The binder covers a surface on a type III secretion system chaperone from Aeromonas, formed mostly of strands and the loops beside them, where leucines lie among polar and charged side chains.

Target sequence: MDLNSRLTRLASQLDANQLNQLSADEWLLLTEDELALQLTRTGTSTSTSTSTSTSTSMVLACCPDDLELDTRWMPLLLSYNGLLTTTGGVVMGLTSNQRLLMQLPVTIADDEALASVTHNFLQLVREWQQRLMQPCQTATPARHSMTMISAIKG

The binder is an 81-residue helical miniprotein, which starts as: SKEEATEETLEKFLKGAKSLKTIIKIMGVPYFIKNISPEIFEKLFDKYIKKLKEKHKSVKDEKEIKKAKESILETIKEYKN

In silico complex, binder last:
């Protein structure tokens, strides 16, 4: 199955409004909640004539917000990038007009893996979209709000 | 040409845009920033903002529209330098 057919199936699985190929190596997918996901082929391991599948390296890219990033976020985002081994490979950057750009390199092994990775990436994008709409503040768990007194020790 | 194909593709996405935020998100995609001239950007931005106003009376005020247009346009011009 060719990559375009796989991405068309991905778009259906995500309930995307639209998917179009931009160039030989680039696609744009518009989600139902209007995130613009760019998919770029970065490594071509086209299937041999003896294989029915293709292993393809891609970068998923999305801006969670249409606004210039508030500089208060820079320390947190730089710290996030420093922890790549715990972030699943998502890299935070800026566009040239200082919008937050989230990127994730992926290898497409099968359609279920592609759908799962893309879904999880978009969920992270949505989480950052929501976080950016709030003042930059510590989202610390409420450790002192535990109700241990009301709980029966078993 | 590549530019003509890029414009056609960009228009396909813009036809479905229902808000200023969506137009900004689509036109801010790195691929379009790299491959659309300032002239084509202005043409399409103005066209689809006008269509948005005709269909959806909830479009934000003219100051925000102008600011968004200038921001993206500046980015396109900086990329071309």
């Amino acid at each position: 199955m060719d990559l375009n057919s796989r991405l068309t199936r991905l778009a259906s699985q995500l309930d995307a409004n639209q998917l179009n190929q931009l160039s030989a190596d680039e696609w744009l997918l518009l989600t139902e909640d209007e995130l613009a996901l760019q998919l770029t082929r970065t490594g071509t391991s086209t299937s041999t004539s003896t294989s029915t599948s293709t292993s393809t390296s891609m970068v998923l890219a999305c801006c969670p917000d249409d606004l210039e990033l508030d500089t208060r976020w820079m320390p947190l985002l730089l710290s996030y990038n420093g922890l790549l081994t715990t972030t699943g490979g998502v890299v935070m950057g800026l566009t040239s007009n200082q919008r937050l750009l989230m990127q994730l390199p992926v290898t497409i092994a099968d359609d279920e893996a592609l759908a799962s990775v893309t879904h999880n990436f978009l969920q992270l994008v949505r989480e950052w979209q929501q976080r950016l709409m709030q003042p930059c503040q510590t989202a610390t768990p409420a450790r002192h709000s535990m109700t241990m007194i009301s709980a029966i020790k078993g | 040409s590549k530019e003509e194909a890029t414009e056609e593709t960009l228009e396909k996405f813009l036809k479905g845009a229902k808000s200023l935020k969506t137009i900004i998100k689509i036109m801010g995609v790195p691929y379009f920033i790299k491959n659309i001239s300032p002239e084509i950007f202005e043409k399409l931005f103005d066209k689809y903002i006008k269509k948005l106003k005709e269909k959806h009376k909830s479009v934000k005020d003219e100051k925000e529209i102008k600011k968004a247009k200038e921001s993206i346009l500046e980015t396109i011009k900086e990329y071309k330098n």

All structures and binding outcomes here come from computation, and none has been measured.

Q: The starting design cannot be placed on the target with confidence, so its contacts are unknown. What happens with K21N + G28D in the binder's helix 2, plus Y31H in helix 3?

A: The variant scores far above the start and becomes the running best. Binder D28 forms a salt bridge with target R99 and hydrogen bonds to T95 and N97. Binder H31 rests on target L22 and hydrogen-bonds to its backbone, while binder N21 grazes target D66. The aspartate supplies a charge and hydrogen-bond acceptors that glycine lacks, a plausible anchor, but the changes share the credit.

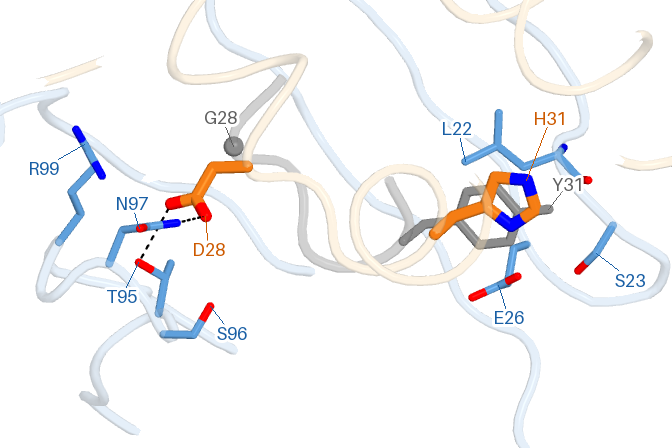
Y31H and G28D near target L22, T95, N97 and R99, with old side chains gray, new ones orange and target residues blue. Dashes in these pictures mark polar contacts in a single prediction; only those that persist from model to model count as bonds in the text.

Q: Binder Y79, in helix 5, makes no lasting contact with the target. How does Y79L fare?

A: It scores about level with the running best and is not kept. Leucine also stays clear of the target, and binder K25 loses its packing on target D65 at no evident cost.

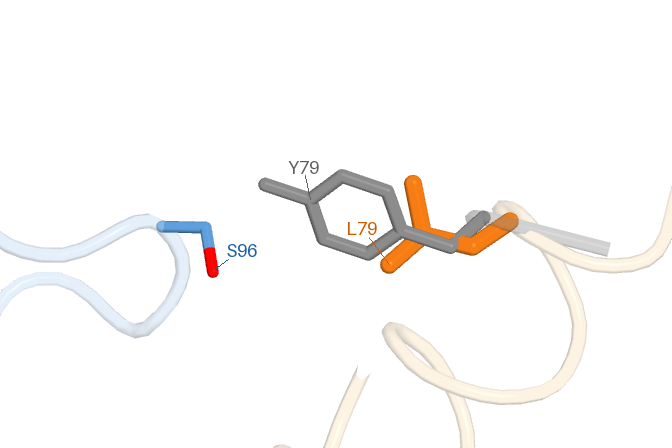
Y79L beside target S96.

Q: Binder K60 sits in a loop with no stable partner on the target. What does K60Y do?

A: The score hardly moves, so lysine stays. The tyrosine finds no partner either. Binder E64 comes near the like-charged target D66, without an apparent penalty.

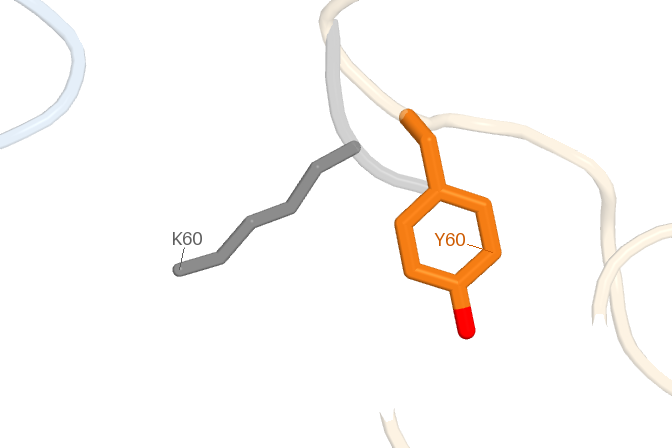
K60Y, with the old binder laid onto the new pose and no target residue near enough to draw.

Q: In helix 1, binder F13 packs against target Q18, N20, L28 and L30. What comes of F13M?

A: The two designs perform alike in silico, and F13 remains. Methionine keeps those contacts except L30, and binder K12 gains a backbone hydrogen bond to target Q18. A flexible hydrophobic chain can apparently stand in for the ring.

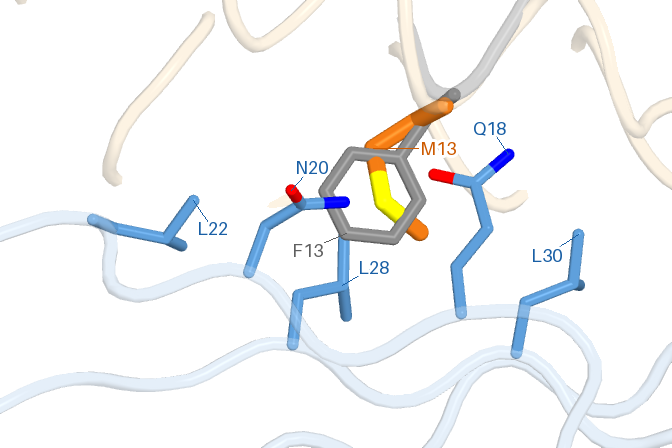
F13M among target Q18, N20, L28 and L30.

Q: And with F13W, which puts a larger ring at that same patch?

A: This variant falls far below the running best and has no reliable placement. Tryptophan is probably too bulky and rigid for a space that accepts phenylalanine or methionine.

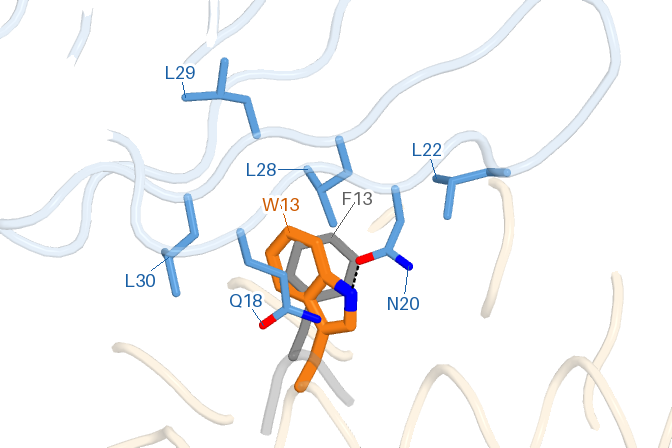
F13W among target Q18, N20, L22, L28 and L30.

Q: Binder S19, in the loop after helix 1, just brushes target E34. How does S19L compare?

A: It underperforms badly in silico, and the binder's position becomes uncertain. A purely hydrophobic side chain may be a poor neighbour for the glutamate, whose charge needs water or polar partners.

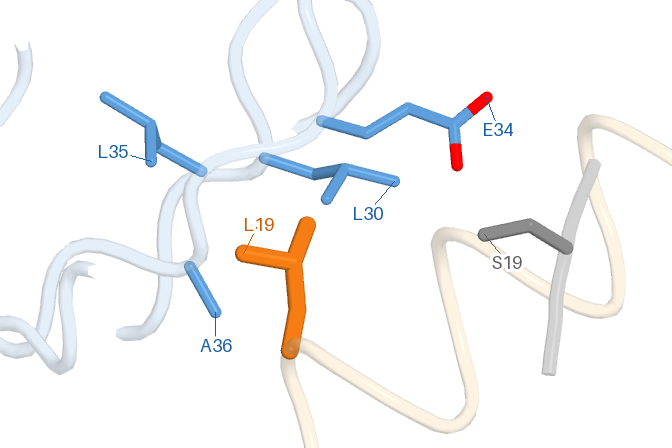
S19L near target E34 and L35, with the variant laid onto the earlier design's pose.

Q: Binder N21 lightly touches target D66, and binder K67, in helix 5, forms a salt bridge with target E68. What follows from N21K + K67V?

A: The result is roughly a tie, and neither change is kept. The restored lysine packs on target D66, while the valine loses touch with the target. Either both positions are tolerant, or a gain at one offsets a loss at the other.

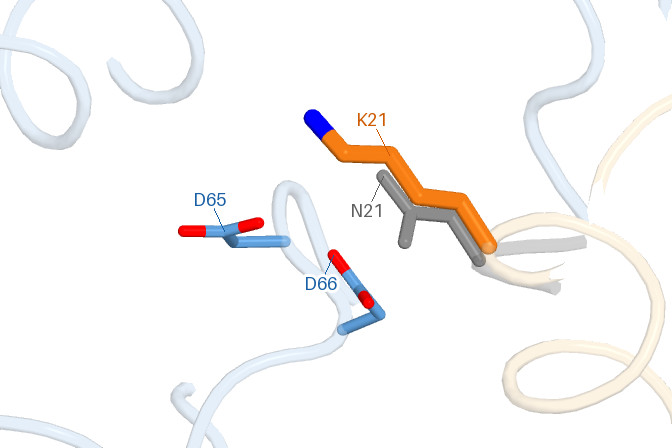
N21K beside target D65 and D66.

Q: Binder A17, in a loop, skims target E34, and binder T75, in helix 5, hydrogen-bonds to target N97. What about A17W + T75Y?

A: The pair scores far below the running best, leaving no trustworthy pose. Both changes put large rings where small residues meet the target, so crowding is plausible, though either or both could be responsible.

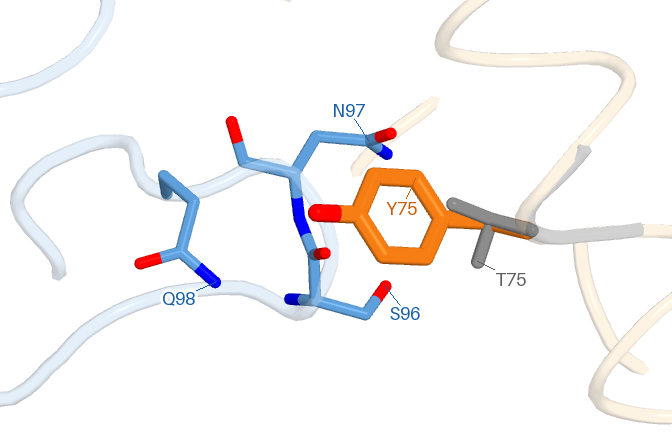
T75Y near target S96, N97 and Q98, with the variant laid onto the earlier design's pose.

Q: Binder D28 engages target T95, N97 and R99, and binder K67 pairs with target E68. Where does D28S + K67Y land?

A: Below the running best. The serine only grazes target N97 and R99, and the tyrosine scarcely reaches E68, so both salt bridges are gone. Binder S71 and T75 lose their hydrogen bonds to target N97, and binder F32 comes off target L28. Since K67 was replaced earlier without net harm, losing the aspartate is the likelier cause, though it is not tested alone.

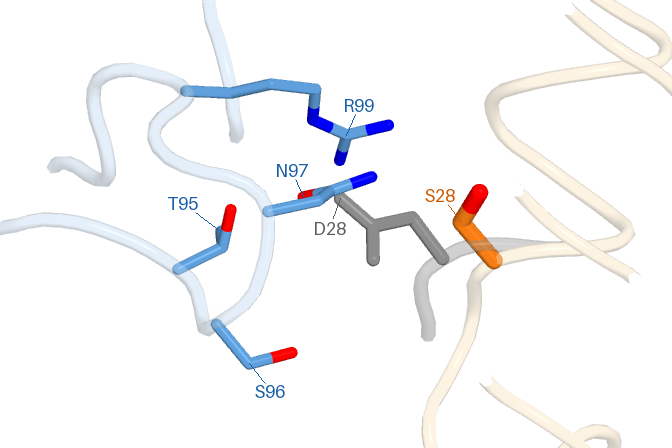
D28S facing target T95, N97 and R99.

Q: Binder I24, in helix 2, lies against target R99. What is the effect of its isomer, I24L?

A: The variant outperforms the running best in silico and takes its place. The leucine packs on target L67 instead. Branching farther from the backbone may let it reach this hydrophobic partner, and leucine also tends to suit helices.

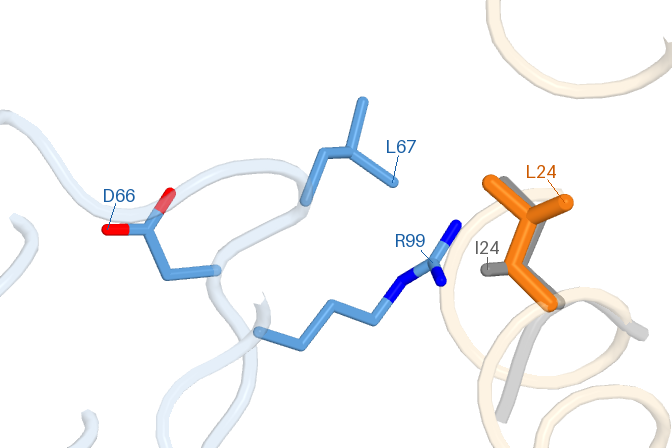
I24L near target D66, L67 and R99.

Q: In helix 5, binder E64 packs on target L67, while binder A68 has no regular contact. How does E64Q + A68V do?

A: It scores below the running best and is dropped. The glutamine makes only glancing contact with target L67, the valine just reaches target R99, and binder L24 loses its own packing on target L67. The weaker cover of that leucine may explain the decline, but the two changes cannot be separated.

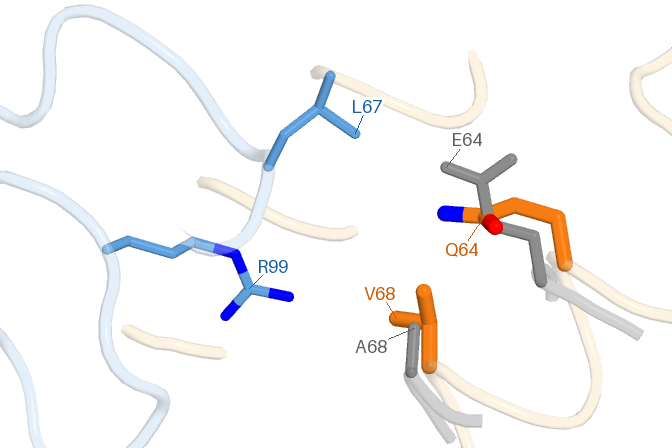
E64Q and A68V near target L67 and R99.

Q: Binder F13 still covers target Q18, N20, L28 and L30, binder H31 holds target L22, and binder K60 now brushes target L67. What does F13P + H31Y + K60E bring?

A: It underperforms by a wide margin in silico. The proline packs on target N20 and L28 and makes a backbone hydrogen bond to Q18, but misses L30. The tyrosine keeps target L22 and adds E26 and Q38, while the glutamate has no steady partner. Other contacts rearrange, and binder K18 lets go of target E34. Proline may distort helix 1, although no single change can be blamed.

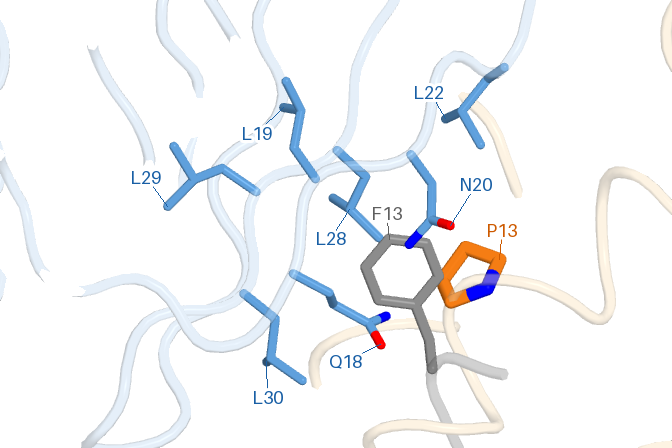
F13P among target Q18, N20, L28 and L30.

Q: Binder S19 still barely reaches target E34. What happens with S19K?

A: It scores on a par with the running best, and serine stays. The lysine makes a backbone hydrogen bond with target E34, but no salt bridge, and binder N21 gains a hydrogen bond to target D66. Since a long polar residue is tolerated, leucine's trouble here was probably more than size.

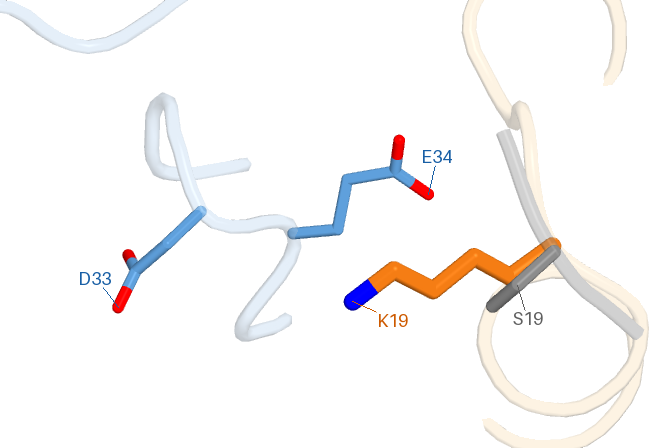
S19K beside target D33 and E34.

Q: Binder I33, in helix 3, is in faint contact with target N97. How does I33F turn out?

A: The running best scores above it. The phenylalanine only brushes target S96, and the binder shifts. Binder F13 trades its packing on target Q18 and N20 for a backbone hydrogen bond to Q18, and binder T9 leaves target N20. New contacts with target E34 and L30 seem not to compensate, suggesting that the ring nudges the binder into a poorer fit.

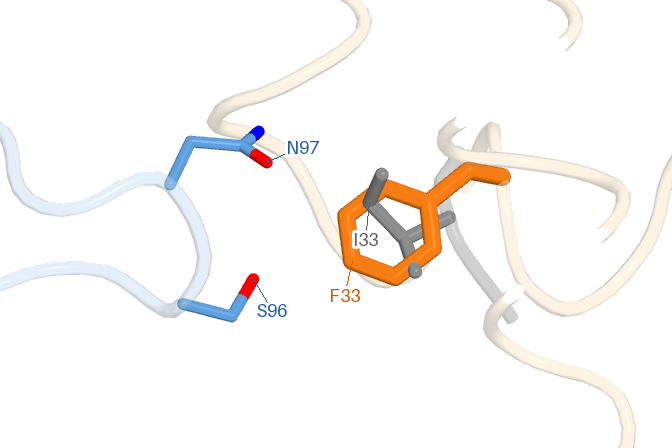
I33F near target S96 and N97.

Q: Binder S19 grazes target E34, and binder L24 packs on target L67. What is the result of S19H + L24I?

A: This variant scores above the running best and replaces it. The histidine makes a backbone hydrogen bond with target E34, and binder I24 and K25 both pack on target D66. With isoleucine restored, only S19H separates this design from the first variant, which it outperforms in silico, so the histidine appears to help. Lysine made the same kind of bond without a gain, so that contact alone does not explain it.

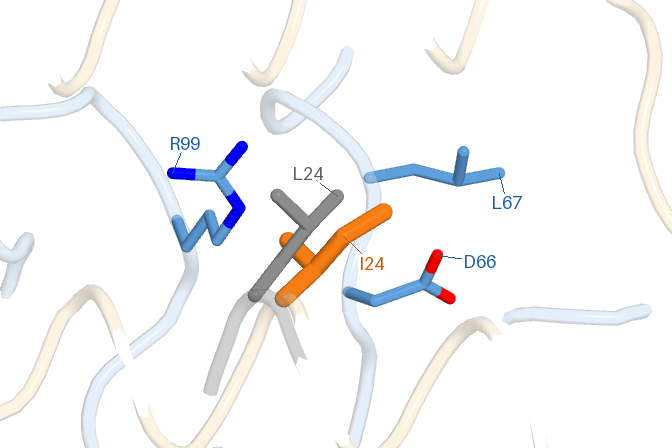
L24I near target D66, L67 and R99.

Q: Binder E70, in helix 5, has no persistent contact with the target. What does the charge reversal E70K do?

A: It leaves the score essentially unchanged and is not adopted. The lysine makes no steady contact either, so charge here probably matters little.

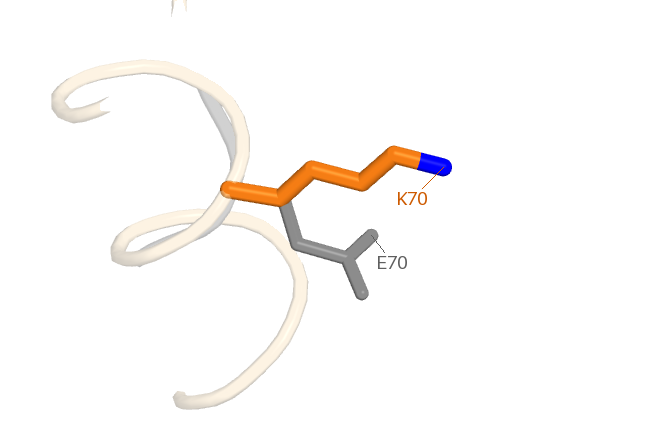
E70K, with no target residue near enough to draw.

The best design overall carries S19H + K21N + G28D + Y31H. It scores far above the start and has a confidently predicted interface.

Final sequence: SKEEATEETLEKFLKGAKHLNTIIKIMDVPHFIKNISPEIFEKLFDKYIKKLKEKHKSVKDEKEIKKAKESILETIKEYKN

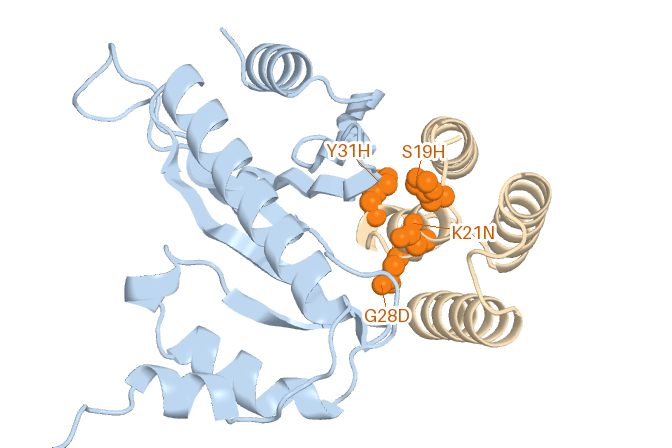
The final complex, with the target pale blue, the binder pale orange and the side chains that differ from the start as orange spheres.

For this target, the predictions favor a hydrophobic side chain of moderate size, phenylalanine or methionine, at binder position 13, against target Q18, N20 and L28. Binder V29 and F32 add cover on target L28, and H31 both packs on target L22 and hydrogen-bonds to its backbone.

They also favor an aspartate at binder position 28, pairing with target R99 and hydrogen-bonding to T95 and N97, while the small hydroxyl-bearing binder residues S71 and T75 also bond to target N97. Near target E34, which binder K18, T22 and K25 help to hold, position 19 does best with a polar residue, particularly histidine. Position 24 takes leucine or isoleucine beside target D66 and L67. Binder K60 and K67 form salt bridges with target D66 and E68 in the final model, though earlier variants replace each without a net loss.

The predictions argue against tryptophan at binder position 13, leucine at 19 and phenylalanine at 33. On the weaker evidence of combined changes, they also disfavor proline at 13, large rings at 17 and 75, removing the charge at 28, and E64Q + A68V. The changes tried at 70 and 79, which make no steady contact with the target, offer little.